# Fitting a minibinder to an Acidobacteriota nucleotidyltransferase

The target is a nucleotidyltransferase from Acidobacteriota, possibly one domain of a larger protein.

Target sequence: MVELARDFDEFFSCLTAHNVEFVIVGAYALAFHGVPRFTGDIDVLIRPNRILQMGVEPVQIHVISSVSGVTWDEAWEGRKVGPWGDHELPFIGRREFIRNKRASGRLKDLADIEALGDDDPASD

Starting binder, 65 residues: SLYRELYDFMESLKGKSFEERKRLIREKSREHGVVLPDPTVEFIARNVNSKIGLIAFNLIVAQNQ

Predicted starting complex, target first:
């Protein structure tokens, strides 16, 4: 518990200190928007033009350059800064989150949208 | 690729003392035009045996490319 959270804390401190552009997506973004879901991995979306080739080694941080239904620019422009521990980190906005989940279309994704309650009126 | 370069660099640190790792990390970052504050250097130097340090280093350098 403490050691893992501390590694993530230091990781995000480093990224923030260097103005690295990222947006938290996935289960931690779902939790930020009020639907708690525990997971061991945090999903971080980055700009597609960055040259970043990750190995297949087990890591608790997944860095990706694309998600369904939402471009990087849309996710970045719609991001909402909110608390993660003692940090203020950028999360994918509610509208973009719902758009991403609808584009994925799995039963669990549709359940996540339903659990959020209030849909963005511009449903895409 | 930048990832492969930094991966190989991080592998080369796995036998070195903490102080030597810090020195080499500062040197490597300067080669890419980045000056790392001490907390960042220490985080990377502590995490040579896991991917979290490599990921942080890579993202920071890539941001400045």
């Amino acid at each position: 518990m403490v050691e893992l959270a501390r590694d993530f804390d230091e990781f995000f401190s480093c990224l923030t200190a260097h103005n690295v552009e990222f947006v938290i997506v996935g289960a931690y973004a779902l939790a930020f928007h009020g639907v708690p879901r525990f997971t061991g991995d945090i999903d971080v979306l980055i700009r597609p033009n960055r040259i970043l080739q990750m190995g297949v080694e087990p890591v608790q941080i997944h860095v990706i350059s694309s998600v369904s239904g939402v471009t990087w620019d849309e996710a970045w422009e719609g991001r909402k800064v909110g608390p993660w521990g003692d940090h203020e980190l950028p999360f994918i906005g509610r509208r973009e989150f719902i758009r991403n989940k609808r584009a994925s279309g799995r039963l669990k994704d549709l359940a996540d949208i339903e659990a959020l309650g209030d849909d963005d009126p511009a449903s895409d | 690729s930048l990832y492969r370069e930094l991966y190989d660099f991080m592998e080369s640190l796995k036998g070195k003392s903490f102080e030597e790792r810090k020195r080499l990390i500062r040197e490597k970052s300067r080669e890419h035009g980045v000056v790392l504050p001490d907390p960042t250097v220490e985080f990377i130097a502590r995490n040579v045996n896991s991917k979290i340090g490599l990921i942080a280093f890579n993202l920071i350098v890539a941001q400045n490319q």

The site on the target centers on a helical stretch bearing acidic Asp7 and Glu10, nonpolar Phe8, Phe11, Cys14 and Leu15, and then His18. Nearby loops supply Val20, Ile46, Arg50, Leu52 and Met54, and a strand adds Ile61 and Val63.

Every structure and binding outcome here is computed, not measured. Each variant is made from the running best and compared with it.

## Pro37 to Leu

Does the Pro37 to Leu variant hold the target as well as before? Yes, and it is predicted to hold far better.

Both residues touch target His18 from a binder loop, but with leucine, binder Leu36 and Thr40 also pack against that ring. Removing proline's backbone constraint may let the loop settle around the histidine. This variant becomes the running best.

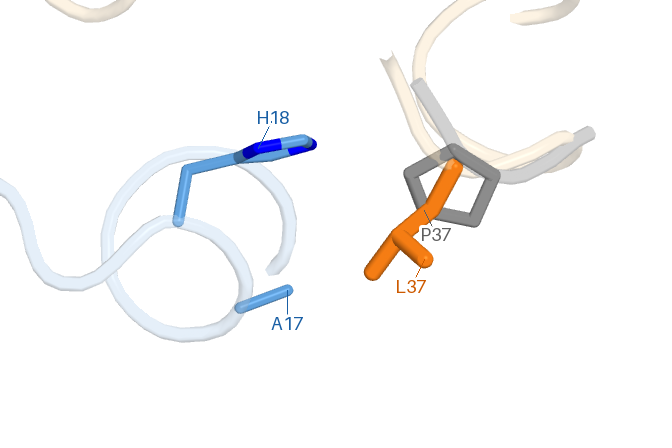
Pro37 to Leu beside target Ala17 and His18, with the old side chain gray, the new one orange and target residues blue. Only one of the repeated predictions is pictured each time, with dashes for its possible hydrogen bonds; the discussion ignores those that don't recur across predictions.

## Thr40 to Phe and Phe43 to Arg

What's the likely effect of Thr40 to Phe with Phe43 to Arg? Likely a large loss in binding, so neither is kept.

Both lie in the binder's third helix. Phe40 still touches target Cys14 and His18 but lacks threonine's hydrogen bond to His18. Arg43 gives up packing on target Phe11 and Cys14 for a salt bridge to Glu10, while binder Arg46 loses its own bridge to that glutamate. Either substitution could be responsible.

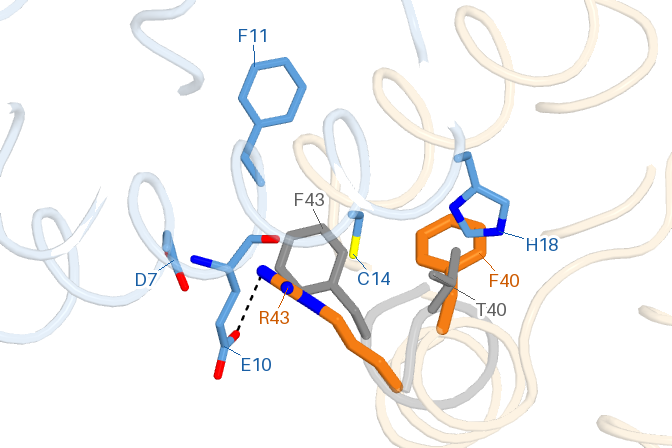
Thr40 to Phe and Phe43 to Arg near target Glu10, Phe11, Cys14 and His18.

## Tyr3 to Phe and Ile52 to Glu

Are Tyr3 to Phe and Ile52 to Glu expected to increase affinity? No; a large decrease is expected.

Ile52, in the binder's fourth helix, nestles against target Asp7, Phe8, Phe11 and Ile61. Glutamate loses this packing and puts negative charge near Asp7, a plausible cause. However, binder loop residue 3 also moves from target Gln53 and Met54 to Val56. The pair is dropped.

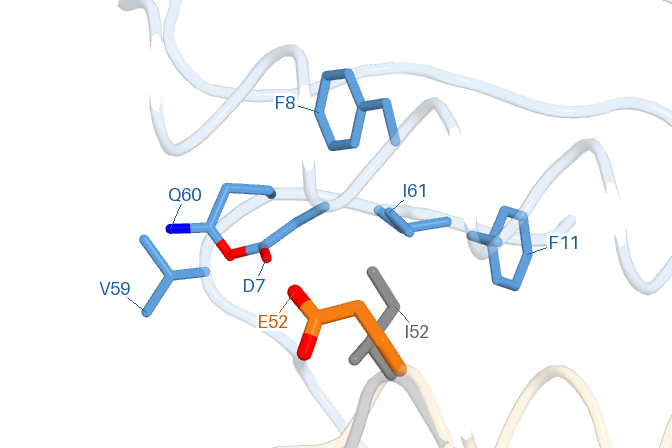
Ile52 to Glu among target Asp7, Phe8, Phe11 and Ile61.

## Leu59 to Phe

Is there any binding benefit from Leu59 to Phe? None. It's a predicted liability, and leucine stays.

From the fourth helix, Leu59 touches target Leu15, Ile46 and Leu52. Phenylalanine keeps these and also reaches target Phe11, Val20 and Val63, so the added contacts don't explain the loss. The rigid ring may fit this pocket awkwardly.

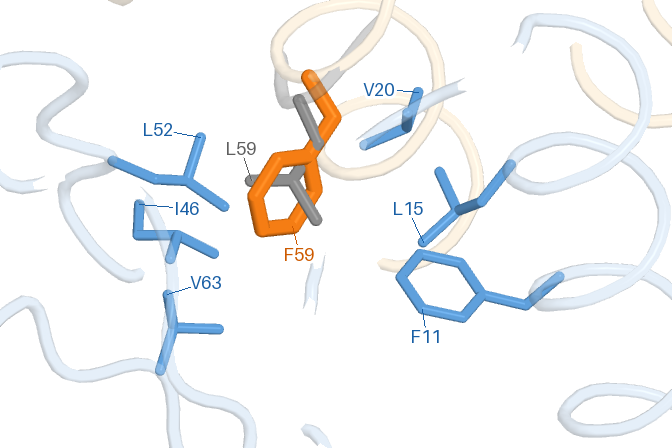
Leu59 to Phe among target Phe11, Leu15, Val20, Ile46, Leu52 and Val63.

## Arg46 to Val

Would you call Arg46 to Val a gain or a loss for binding? Seemingly a large loss, by prediction.

Arg46 reaches from the third helix to form a salt bridge with target Glu10. Valine is short, uncharged and less suited to helices, and the variant cannot be placed reliably on the target. The bridge probably matters, and arginine stays.

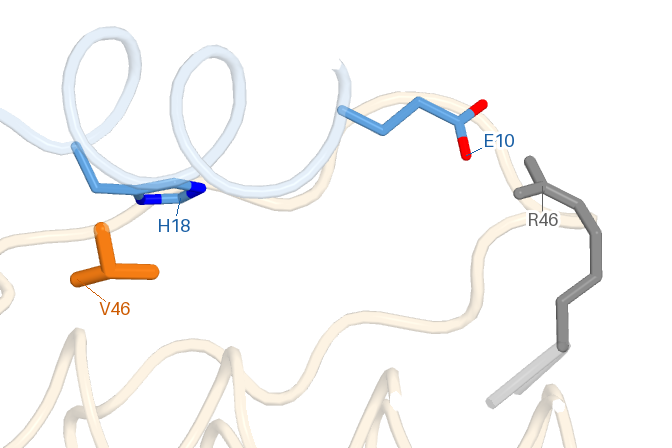
Arg46 to Val near target Glu10 and His18, with the variant laid onto the earlier design's pose.

## Asn47 to Arg, Ile60 to Tyr and Gln65 to Leu

With Asn47 to Arg, Ile60 to Tyr and Gln65 to Leu, does the binder hold on as well? No, its predicted hold is far weaker.

Binder loop residue Asn47 only grazes target Asp7, and terminal Gln65 has no lasting contact. Ile60, in the fourth helix, lies against target Cys14, His18 and Val20, where tyrosine may be too bulky. No dependable bound arrangement emerges to test that idea, and all three are dropped.

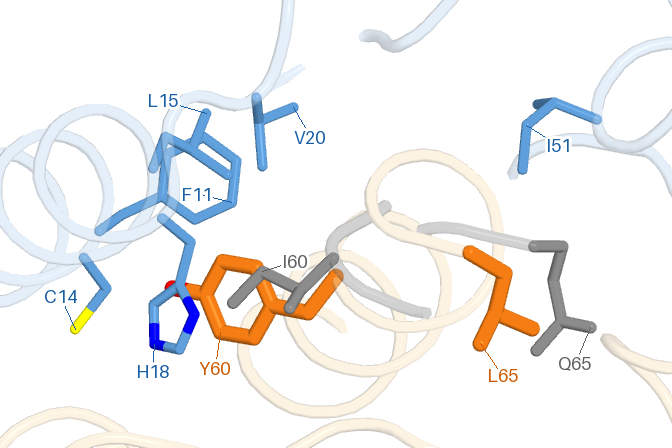
Ile60 to Tyr and Gln65 to Leu, with target Cys14, His18, Val20 and Ile51.

## Lys51 to Gly and Asn58 to Asp

What's the likely effect of Lys51 to Gly with Asn58 to Asp? Likely a gain in binding.

Glycine gives up the binder loop's contact with target Val59. In the fourth helix, Asp58 trades asparagine's packing on target Leu52 for a salt bridge with Arg50. The charge pairing may help, as may glycine's backbone freedom; their effects aren't separated. Both enter the running best.

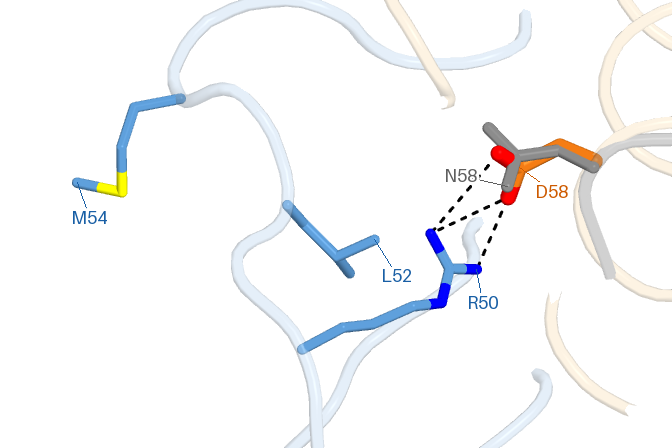
Asn58 to Asp near target Arg50, Leu52 and Met54.

## Tyr3 to Val and Phe43 to Glu

Should Tyr3 to Val with Phe43 to Glu increase affinity? No; a steep decrease is expected.

Binder Tyr3 now only brushes target Gln53 and Val56, whereas valine touches Met54. Glu43 loses the ring's contact with target Phe11 and brings like charge close to Glu10. That looks the likelier culprit, though it isn't tested alone. Neither is kept.

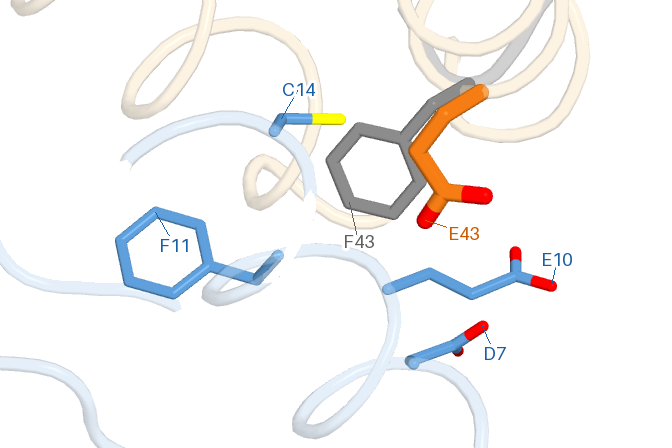
Phe43 to Glu beside target Asp7, Glu10, Phe11 and Cys14.

## Tyr3 to Arg

Does Tyr3 to Arg bring any binding benefit? None. Here it's a serious predicted liability.

Arginine replaces tyrosine's glancing contacts with a hydrogen bond to target Gln53's backbone and packing on Met54. But the binder shifts, separating its Asp58 from target Arg50 and its Ile60 from target Val20. The local gain apparently comes at the expense of the wider fit, so tyrosine stays.

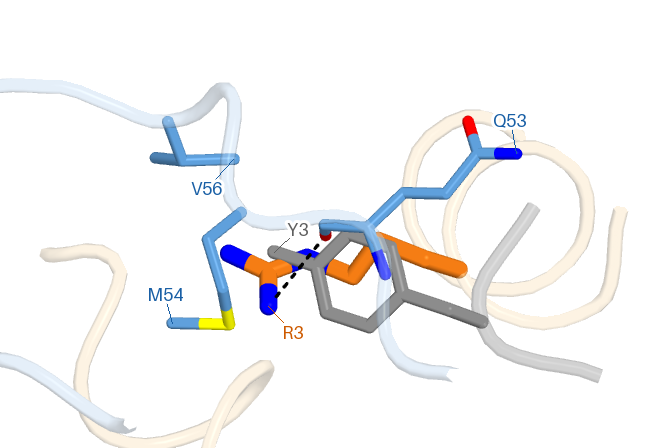
Tyr3 to Arg near target Gln53, Met54 and Val56.

## Gln63 to Ala

Is Gln63 to Ala a gain or a loss for binding, in your view? Seemingly neither; the prediction is a wash.

Late in the fourth helix, alanine still touches target Val20 but loses glutamine's hydrogen bond to the backbone of target Glu21. That bond appears dispensable, perhaps because water can replace it. The running best is unchanged.

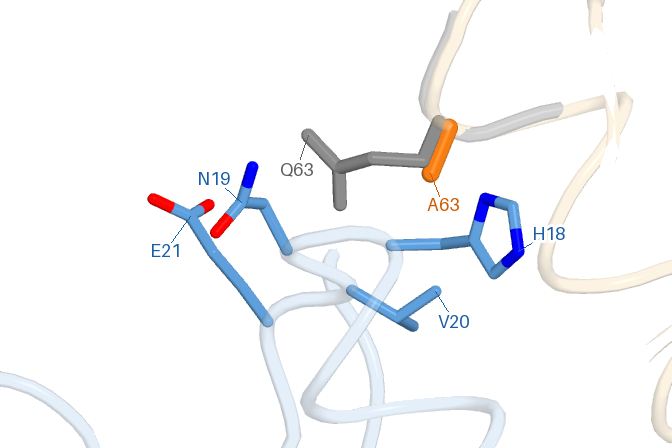
Gln63 to Ala near target Asn19, Val20 and Glu21.

## Arg23 to Lys, Leu37 to Pro and Ile55 to Leu

Does the variant with Arg23 to Lys, Leu37 to Pro and Ile55 to Leu hold on as well? No, it is predicted to hold less well.

Binder position 23, in the second helix, stays clear of the target. In the fourth helix, Leu55 extends isoleucine's contact with target Phe11 to Pro58, Ile61 and Val63. With proline back, however, binder Leu36 and Thr40 stop packing on target His18, reversing the earlier change and plausibly explaining the loss. The set is dropped.

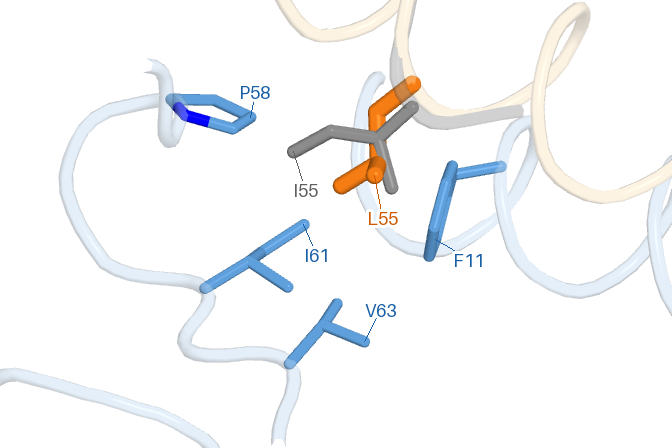
Ile55 to Leu among target Phe11, Pro58, Ile61 and Val63.

## Arg30 to Lys

What's the likely effect of Arg30 to Lys? Likely no real change in binding.

The substitution preserves a positive charge in the binder's second helix, and neither side chain steadily touches the target. Arginine is retained.

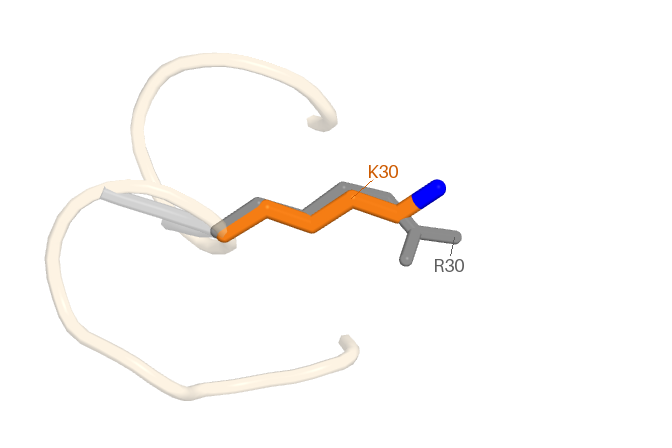
Arg30 to Lys, with no target residue close enough to be drawn.

## Ala56 to Phe and Ile60 to His

Are Ala56 to Phe and Ile60 to His expected to raise affinity? No; a sharp fall is expected.

In the fourth helix, little Ala56 sits against target Phe11, and Ile60 against Cys14, His18 and Val20. A large ring at 56 could crowd the interface, while histidine makes 60 more polar. The modelled complex is too uncertain to tell which matters, and both are discarded.

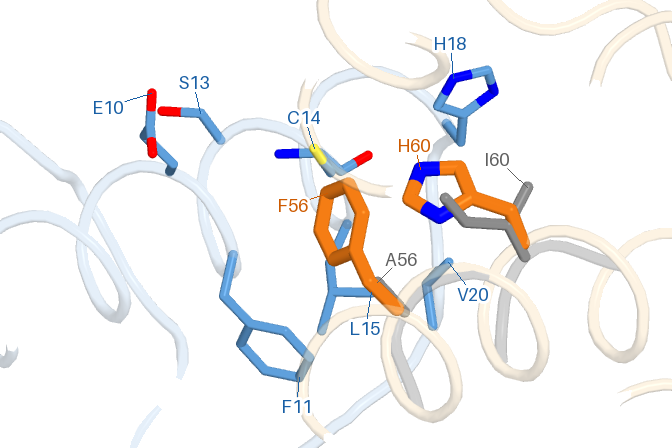
Ala56 to Phe and Ile60 to His near target Phe11, Cys14, His18 and Val20, with the variant laid onto the earlier design's pose.

## Phe43 to Lys and Ile60 to Glu

Any binding benefit from Phe43 to Lys with Ile60 to Glu? None. The pair is a major predicted liability and is dropped.

Both original side chains cover target Cys14, with Phe43 also against target Glu10 and Phe11. The charged replacements yield no trustworthy placement, plausibly because burying charge against a largely nonpolar surface is costly.

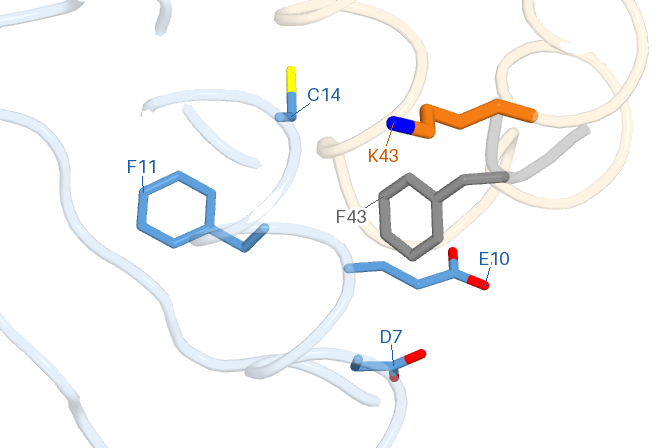
Phe43 to Lys beside target Asp7, Glu10, Phe11 and Cys14.

## Asp38 to Glu, Asp58 to Met and Leu59 to Ile

Would you judge Asp38 to Glu, Asp58 to Met and Leu59 to Ile a gain or a loss together? Seemingly a loss in predicted binding.

Binder position 38, in the third helix, has no steady contact either way. Met58 exchanges the salt bridge with target Arg50 for packing on Leu52. Ile59 gains target Phe11 and Val20 but loses Ile46. The missing bridge or the altered branching could be to blame, and none is kept.

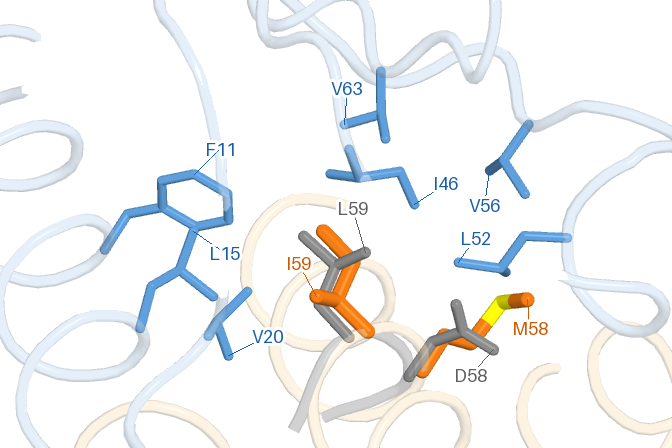
Asp58 to Met and Leu59 to Ile near target Phe11, Leu15, Ile46 and Leu52.

## Phe43 to Tyr, Asp58 to Leu and Ile60 to Val

With Phe43 to Tyr, Asp58 to Leu and Ile60 to Val, does the binder hold on as well? No, the modelled hold is weaker.

Tyr43 keeps the ring's packing and adds a hydrogen bond to target Asp7's backbone. Leu58 touches target Leu52 instead of pairing with Arg50, and the shorter Val60 keeps His18 but loses Cys14 and Val20. Those losses may outweigh the new bond. The running best stands.

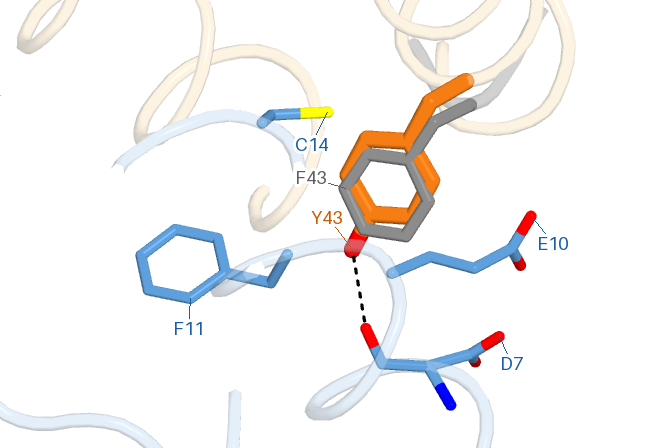
Phe43 to Tyr beside target Asp7, Glu10, Phe11 and Cys14.

## Tyr3 to Arg, Asn47 to Arg and Ile55 to Leu

What's the likely effect of Tyr3 to Arg, Asn47 to Arg and Ile55 to Leu? Likely a gain in binding, and all three enter the running best.

Where asparagine only grazed target Asp7, Arg47 forms salt bridges with both Asp7 and Glu10. Leu55 again reaches beyond target Phe11 to Pro58, Ile61 and Val63, while Arg3 packs on target Ile51 and Met54. Binder Asp58 loses its bridge, which is therefore not essential. Each substitution appeared earlier in a losing variant, Arg3 on its own, so context evidently matters and none earns sole credit.

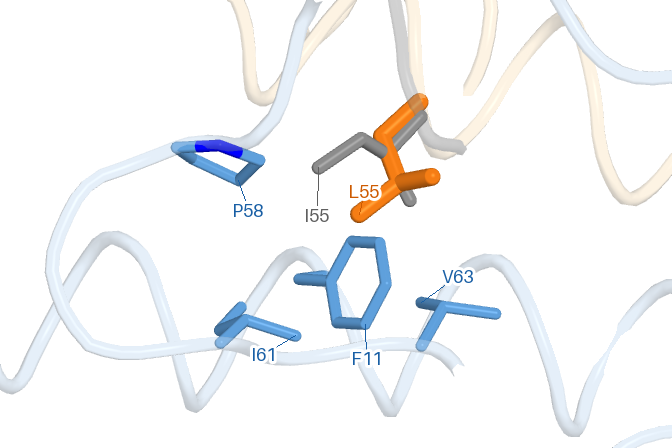
Ile55 to Leu against target Phe11, Pro58, Ile61 and Val63.

## Leu2 to Glu and Leu36 to Trp

Is Leu2 to Glu with Leu36 to Trp expected to increase affinity? No; a large decrease is expected.

Binder loop position 2 makes no steady contact before or after. Trp36 touches target His18 as leucine did, but binder Leu37 loses that histidine and Arg3 loses target Met54. The bulky ring may disturb the loop, though the glutamate could contribute. Both are dropped.

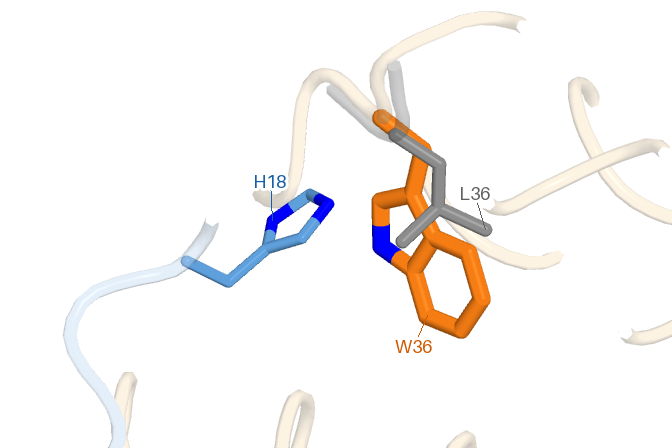
Leu36 to Trp beside target His18.

## Leu2 to Val, Val35 to Phe and Leu55 to Tyr

Is there any binding benefit from Leu2 to Val, Val35 to Phe and Leu55 to Tyr? None. Together they're a predicted liability and are not kept.

Val2 picks up target Gln53 and Met54, while binder Arg3 loses Met54. Loop residue 35 only skims target His18 either way. Tyr55 keeps target Phe11 and Val63 but trades Pro58 and Ile61 for Leu52, Val56 and Val59, perhaps fitting less snugly than leucine.

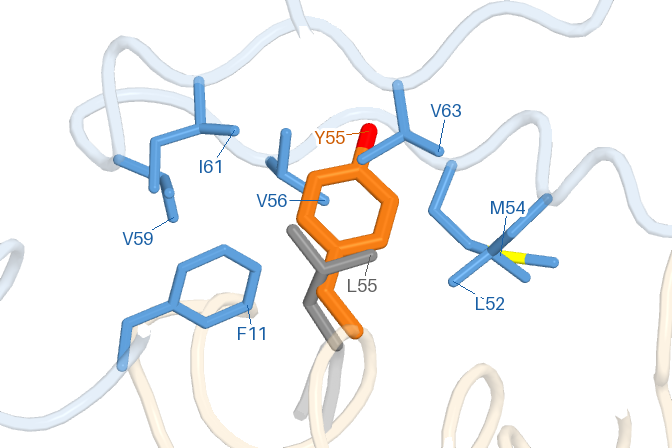
Leu55 to Tyr among target Phe11, Leu52, Val56, Val59, Ile61 and Val63.

## The resulting binder

The overall best carries Tyr3 to Arg, Pro37 to Leu, Asn47 to Arg, Lys51 to Gly, Ile55 to Leu and Asn58 to Asp. It is predicted to bind far better than the starting design, with a confidently modelled interface.

Final sequence: SLRRELYDFMESLKGKSFEERKRLIREKSREHGVVLLDPTVEFIARRVNSGIGLLAFDLIVAQNQ

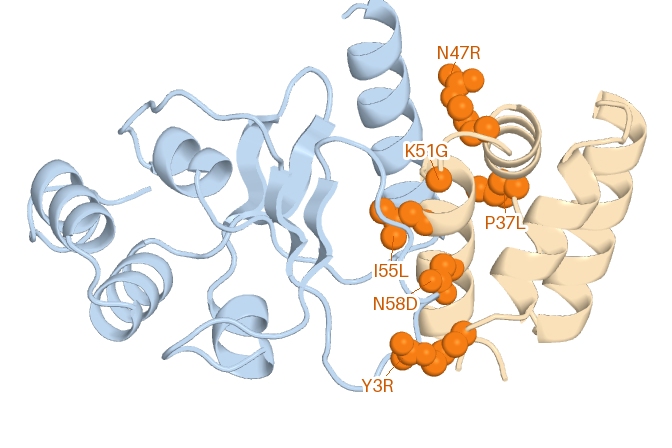
The whole final complex, with the target pale blue, the binder pale orange and side chains that differ from the start as orange spheres.

## What this target wants

The predictions favor close nonpolar packing around target Phe11 and Cys14: an aromatic ring at binder position 43, isoleucine at 52 and 60, leucine at 55 and 59, and a small residue at 56. Around target His18, they favor leucines at binder positions 36 and 37 and a hydrogen-bonding threonine at 40. For acidic target Asp7 and Glu10, they favor binder Arg46, joined by Arg47 in the best design. Only the preferences at 37, 46 and 59 rest on single substitutions; the others are inferred from combinations.

Binder positions 30 and 63 tolerate the changes tried, while arginine at 3 depends on context. The predictions argue against proline at 37, removing Arg46, charge at 43, 52 or 60, and new bulky rings at tightly packed positions, even when those rings touch more of the target.